The binder covers a surface of the DUF424 family protein from Thermoprotei that is built from several strands and flanked by short stretches of helix. Exposed hydrophobic side chains lie there among charged ones, and a 66-residue minibinder meets them with its second and third helices and the loop between.

Target: MTNPLRCYYYPNIALSSTCIVVEERWCYVKVHRKGRDVLVAVCDEALLGREIQAGDLRLRVKEEFYGGVRVRVSEIASYLEEATIVNALGNDVVSELAKLIEVVMDAAVDIGGVLHVQLLLR

Starting binder: MDDFKEKMKKELREELKKRLGDDEYKDDIDAFMWLFELMMDQYEDIPDFKKLKKRYEKMLEIEKKQ

The predicted pose of the binder on its target:
Amino acid sequence: MTNPLRCYYYPNIALSSTCIVVEERWCYVKVHRKGRDVLVAVCDEALLGREIQAGDLRLRVKEEFYGGVRVRVSEIASYLEEATIVNALGNDVVSELAKLIEVVMDAAVDIGGVLHVQLLLR
Amino acid sequence: MDDFKEKMKKELREELKKRLGDDEYKDDIDAFMWLFELMMDQYEDIPDFKKLKKRYEKMLEIEKKQ
Repeated sequence: MTNPLRCYYYPNIALSSTCIVVEERWCYVKVHRKGRDVLVAVCDEALLGREIQAGDLRLRVKEEFYGGVRVRVSEIASYLEEATIVNALGNDVVSELAKLIEVVMDAAVDIGGVLHVQLLLR
Repeated sequence: MDDFKEKMKKELREELKKRLGDDEYKDDIDAFMWLFELMMDQYEDIPDFKKLKKRYEKMLEIEKKQ
């Protein structure tokens, strides 16, 4: 069992040797396959099983689509190596994707305060 | 009912063919349709189809820039 909290030091700040605790961010990743396509569905841990509503759009974050393995948000990149499609739901997972793929923030849509992105990857 | 879902899928595929050109992007269109099918199961209510289509059309616009 991994500890979701880590102790970090800020070396460029003139502070005493104080440990600053930073909470690890977690997500769920599920891989779907059909023919040549590999769809990586990833969502913030807190969203699984919840309902997101924006106007008349009601999205339930269902385990059937997103409910795979629980991994650190920083580990998403390894799942994208074979992915042909990515579907990311949540501000943490979308922010991580934006570090890896330049067009993510252009592609992202805000649904009830939650970022959602869907991209074809070659 | 499933008839409504099938009609929406057919309309989306025809729109994708118009925007991309049928034969050149067939694999991309098939991938979009698979993604759409899976995502339809996540919606509790069927929203305004025009709004749904805009999300997939945005995805196409980014693909075409490549």

All structures here, and every rise or fall in binding, come from computation and have not been checked by measurement.

What does F32I/Q42E/E44D/D48E do to the starting design? The predicted effect is strongly negative, and the variant cannot be placed reliably on the target. In the starting design, the binder's Phe32 rests on target Leu120, its Gln42 lies against target Leu59, Lys62 and Phe65, and its Glu44 pairs with target Arg60. A charge beside the hydrophobic Leu59 and Phe65 may be costly, but no swap is tested alone.

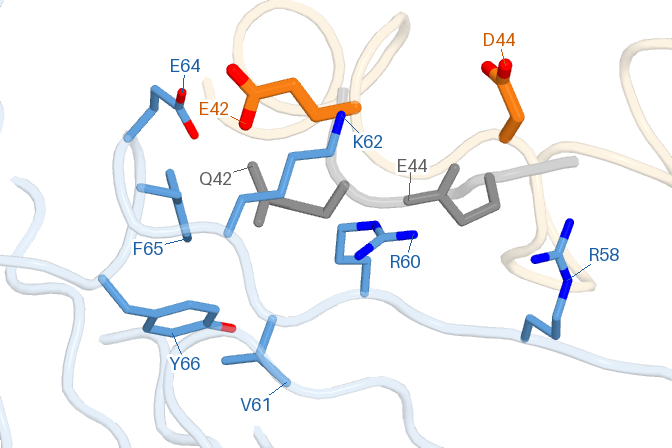
Q42E and E44D near target Arg58, Arg60, Lys62 and Phe65, with old side chains gray, new ones orange and target residues blue. Here and below, any dashes link polar atoms that lie close in one sampled model; the discussion ignores those that don't recur across predictions.

How does W34S/L38I/I62A/E63D fare? It scores far below the starting design, again with no dependable binding position. The binder's Trp34 normally spreads across target His32, Arg33, Lys34, Asp37, Leu39 and Ile85, while its Ile62 sits against target Val103, Asp106, Ala107 and Leu119. Serine and alanine are probably too small to fill those spaces.

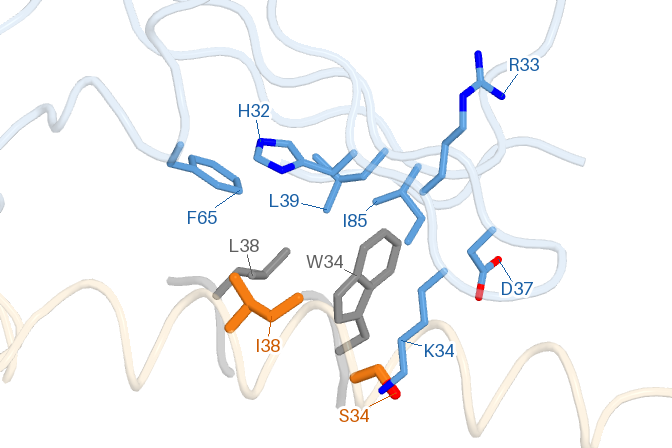
W34S and L38I laid onto the earlier design's pose, with target His32, Lys34, Leu39, Phe65 and Ile85.

What follows from A31S/E63H? The pair is expected to enhance affinity greatly. The binder's Ala31 only leaned on target Ile85, whereas Ser31 hydrogen-bonds to target Arg36 and Asp37 and touches Leu120. The binder's His63 gives up glutamate's salt bridge with target Arg122 and settles against Leu120. A small hydroxyl and a ring plausibly suit these polar and hydrophobic neighbours, respectively. Both swaps carry forward in the best design so far.

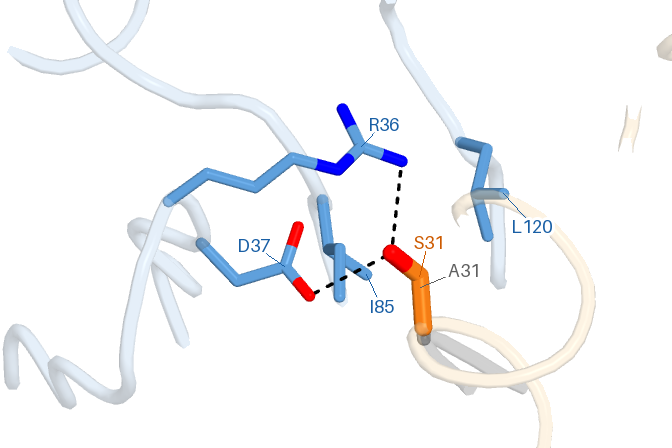
A31S with target Arg36, Asp37, Ile85 and Leu120.

What happens with D28V/S31G/E44D/D45L? Predicted affinity falls far below that of the best design so far. The binder's Val28 and Leu45 cannot make the salt bridges their aspartates formed with target Arg36 and Arg58, and its Gly31 lacks serine's hydrogen bonds. Binder Asp44 keeps the glutamate's contacts here, so the lost polar pairings are the likelier cause.

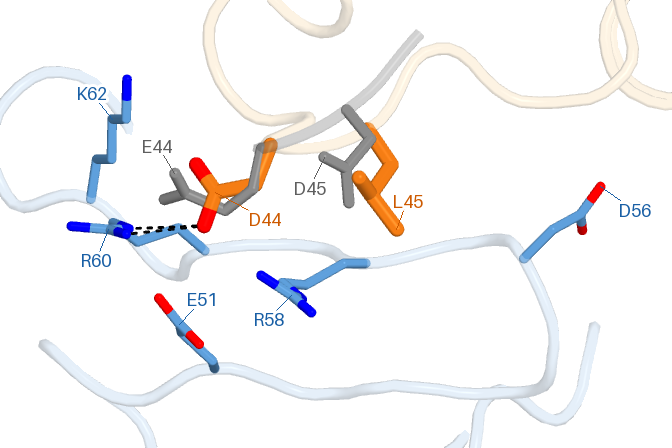
E44D and D45L near target Glu51, Arg58 and Arg60.

Where does M39K/K58R land? It scores below the best design so far. The binder's Lys39 stays against target Phe65 and trades methionine's contact with His116 for a hydrogen bond to Tyr66. Binder Arg58 bonds to the backbone of target Asp106 just as lysine did. The binder's Arg55, meanwhile, loses its hold on target His116 and Gln118, so the cost may be indirect.

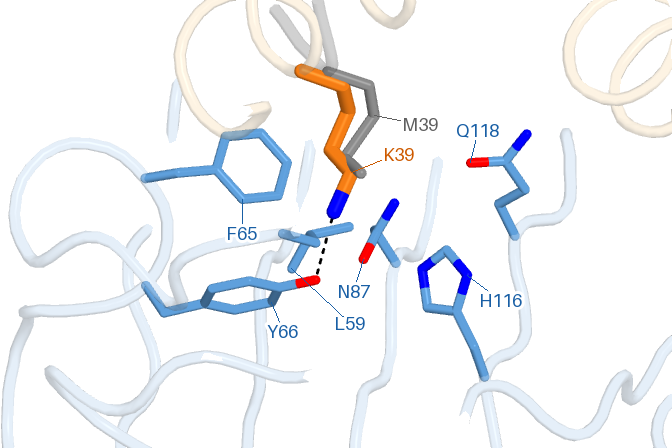
M39K with target Phe65, Tyr66, His116 and Gln118.

What about F32V/Q42L/Y56M? The predicted effect is positive. The binder's Leu42 keeps glutamine's contacts with target Leu59, Lys62 and Phe65, along with the backbone hydrogen bond to Arg60. Binder Val32 still reaches target Leu120, and Met56, like the tyrosine, only grazes target Gln118. Leucine may better match its hydrophobic surroundings, and binder Leu35 now also meets target Leu39 and Phe65, but the credit cannot be divided. All three swaps join the best design so far.

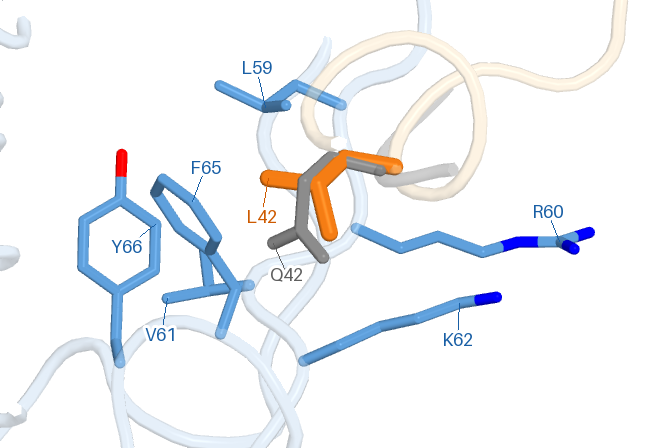
Q42L with target Leu59, Arg60, Lys62 and Phe65.

How does L38A/L42R/I62V compare? It is expected to reduce affinity sharply. The binder's Ala38 and Val62 keep their target partners, Phe65 for the first and Val103 and Ala107 for the second, but offer less surface. Binder Arg42 gains a hydrogen bond to target Tyr66 while bringing a charge beside Leu59 and Phe65, and binder Met39 leaves that phenylalanine. Thinner hydrophobic cover probably outweighs the new bond.

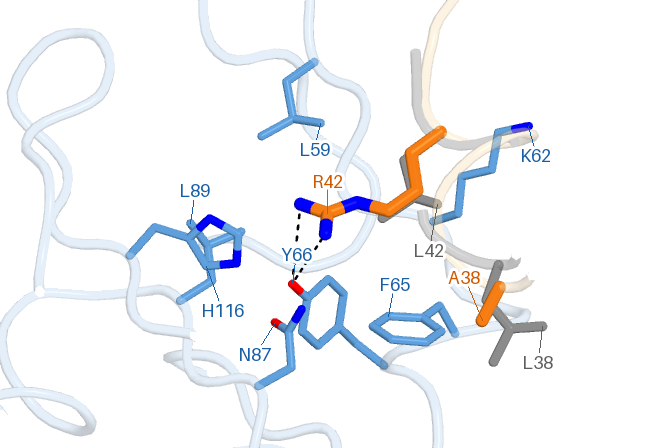
L42R and L38A with target Leu59, Lys62, Phe65 and Tyr66.

What comes of D27R/L42F/D48R/M56N? The predicted effect is strongly negative, and the model finds no trustworthy arrangement for the complex. The binder's Asp27 lay against target Arg36, and its Asp48 bonded to the backbone of target Arg58. Arginines in both places could repel those positive residues, and phenylalanine might crowd the space that binder Leu42 filled.

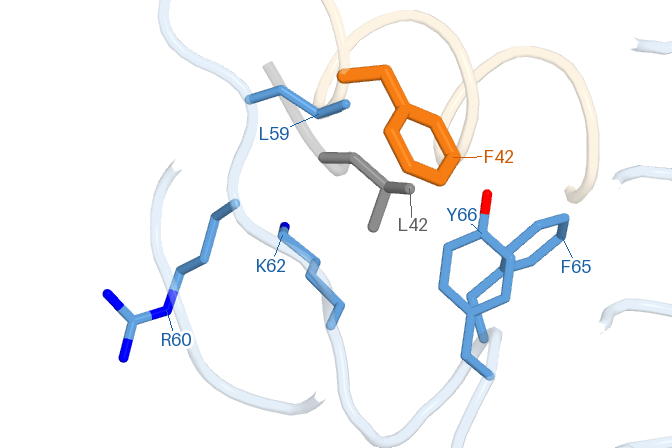
L42F with target Leu59, Arg60, Lys62, Phe65 and Tyr66.

Where does P47E/R55S/K58R/L60M stand? It scores above the best design so far. The binder's Ser55 exchanges arginine's contacts with target Val109 and His116 for a hydrogen bond to Gln118. Binder Lys58 had no lasting partner by this stage, but Arg58 lies against target Ala107 and bonds to the backbones of Asp106 and Ala107, a good use of its several hydrogen-bond donors. Binder Glu47 and Met60 make little or no contact. K58R also appeared in a losing trial, so any benefit may depend on context. All four swaps enter the best design so far.

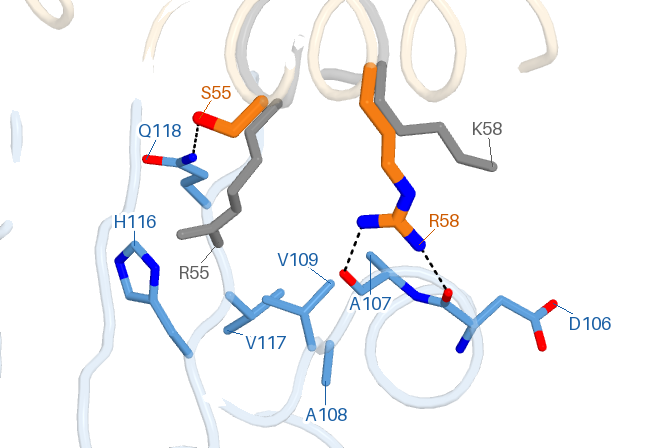
R55S and K58R with target Asp106, Ala107, Val109, His116 and Gln118.

What does D27E/E57I change? Predicted affinity stays about level, and the swaps are not kept. The binder's Glu27 preserves aspartate's salt bridge with target Arg36, suggesting that either acid serves. Binder position 57 has no regular contact with the target before or after.

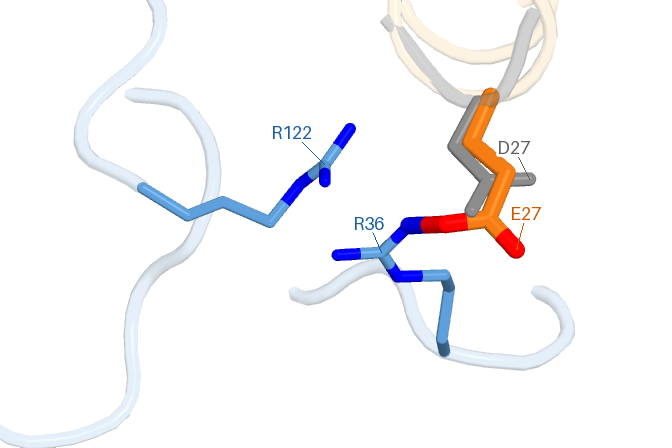
D27E with target Arg36 and Arg122.

How does M39K/E44D/H63F turn out? It is expected to reduce affinity. The binder's Lys39 remains on target Phe65 and adds a hydrogen bond to Gln118, and its Phe63 touches target Arg122 as well as Leu120. The shorter binder Asp44, however, loses both the packing and the salt bridge with target Arg60, and binder Leu42 slips off target Leu59. Loosening around the binder's loop may outweigh the additions.

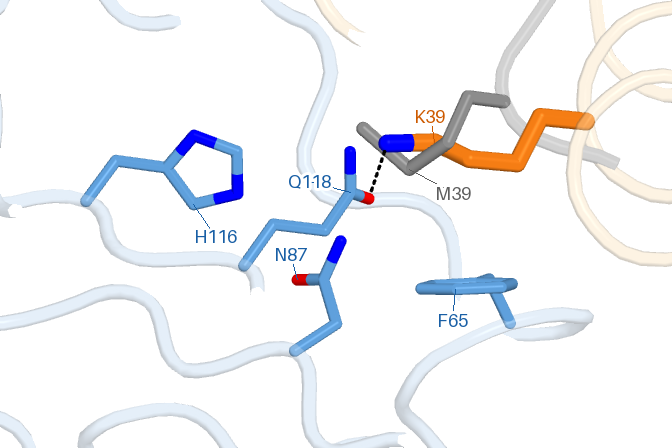
M39K with target Phe65, Asn87, His116 and Gln118.

What is the result of E44K/Q66M? It scores about even with the best design so far and is set aside. The binder's Lys44 loses the salt bridge and sits near the like charges of target Arg58 and Arg60, yet still rests against Arg60. Binder Met66 touches target Val103 as glutamine did. Reach may therefore matter more than charge at binder position 44.

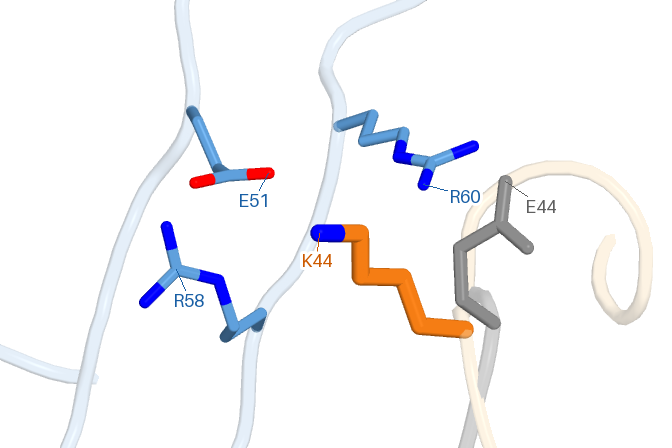
E44K with target Glu51, Arg58 and Arg60.

What does M33V/M39K bring? The predicted effect is neutral, so the best design so far stands. Binder position 33 makes no lasting target contact with either side chain. The binder's Lys39 keeps methionine's contact with target Phe65 and hydrogen-bonds to His116 and Gln118. Those bonds may just repay the cost of bringing a charge into the interface.

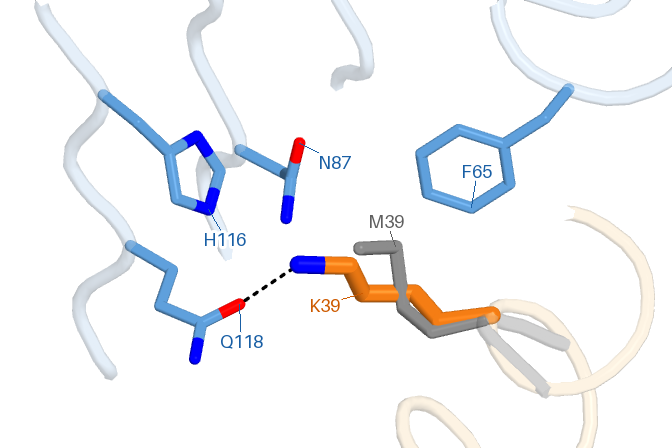
M39K beside target Phe65, His116 and Gln118.

And M39K/E44D/K65A? This variant scores below the best design so far. The binder's Lys39 touches target Phe65 without gaining hydrogen bonds, and binder position 65 stays clear of the target. Binder Asp44 again lets go of target Arg60, while binder Asp41 and Leu42 lose contacts with target Lys62 and Leu59, respectively. Since M39K was tolerated alongside M33V, E44D is the likelier culprit.

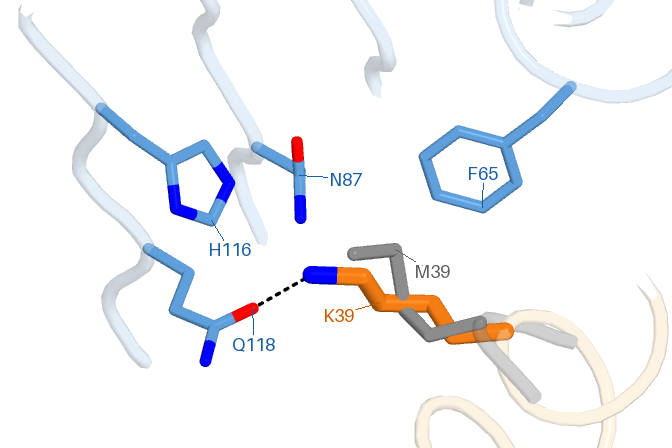
M39K near target Phe65, Asn87 and Gln118.

How does M39H/I62L/H63F/Q66L perform? It is expected to reduce affinity by a wide margin. The binder's His39, Leu62, Phe63 and Leu66 retain their respective target partners, Phe65, Ala107, Leu120 and Val103, and Phe63 adds Arg122. Elsewhere, binder Asp28, Ser31 and Leu35 lose touch with target Leu120, Ile85 and Gln118. That hints at a poorer seat for the second helix, though the contacts do not explain so large a drop.

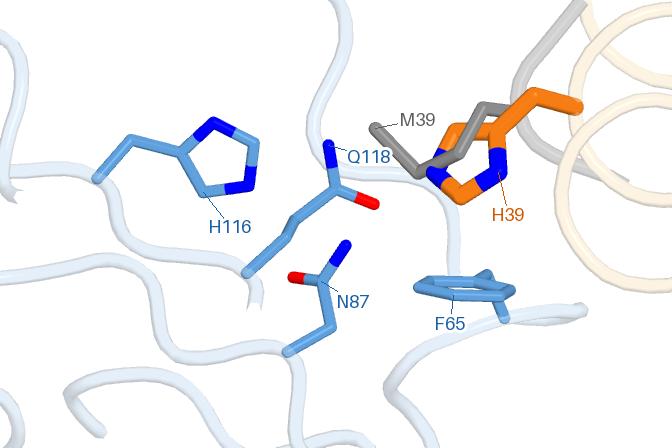
M39H with target Phe65, Asn87, His116 and Gln118.

What is the effect of L35N/D41T/E44Y? Predicted affinity is essentially unchanged, and the swaps are not adopted. The binder's Asn35 stays on target Leu39 but trades leucine's packing against Phe65 and Gln118 for hydrogen bonds to Asn87 and Gln118. Binder Thr41 adds a backbone bond with target Arg60. Binder Tyr44 replaces the salt bridge with packing along target Glu51, Arg58 and Arg60 and a hydrogen bond to Glu51. Gains and losses appear to balance.

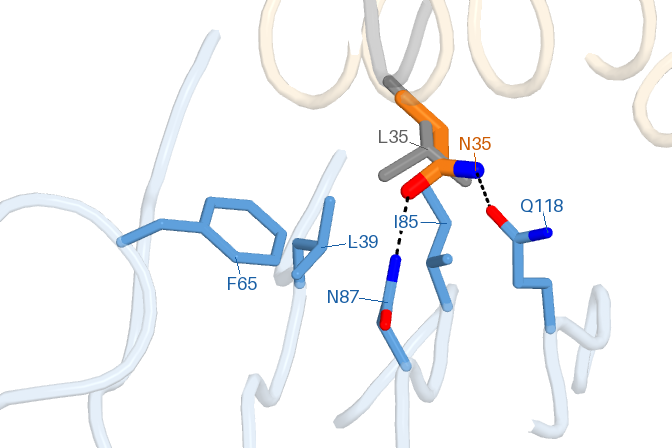
L35N with target Leu39, Phe65, Ile85, Asn87 and Gln118.

The best design overall combines A31S/E63H, F32V/Q42L/Y56M and P47E/R55S/K58R/L60M. It scores far above the starting design, and its interface is modelled with confidence.

Final binder: MDDFKEKMKKELREELKKRLGDDEYKDDIDSVMWLFELMMDLYEDIEDFKKLKKSMERMMEIHKKQ

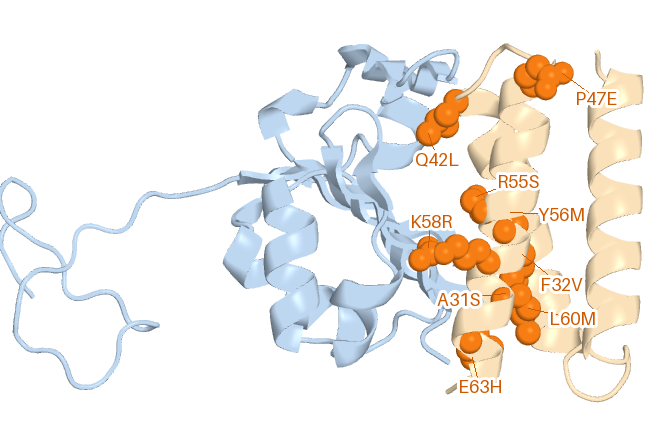
The whole final complex, with the target pale blue, the binder pale orange and side chains that differ from the start as orange spheres.

The predictions favor a binder that covers this target's hydrophobic patches with well-fitted side chains, although every swap was tested in company. On the binder's second helix, Trp34 spans the target's strands from His32 to Ile85, Leu38, Met39 and Leu42 gather around target Phe65, and Val32 meets target Leu120. On its third helix, Met59 and His63 also cover target Leu120, while Ile62 sits on target Ala107.

Around these patches, the predictions favor polar groups with partners in reach: an acid at binder position 27 for target Arg36, Ser31 for target Asp37, Ser55 for target Gln118, and Arg58 for the backbone of target Asp106 and Ala107. Binder position 44 seems to need enough length to lie along target Arg60, with glutamate, lysine and tyrosine all tolerated.

The predictions disfavor sets of swaps that shrink binder positions 34, 38 or 62, put a charge or a bulky ring at 42, shorten 44 to aspartate, or remove several of the acids facing the target's arginines. An extra hydrogen bond, as the binder's Lys39 and Arg42 show, does not guarantee better predicted binding.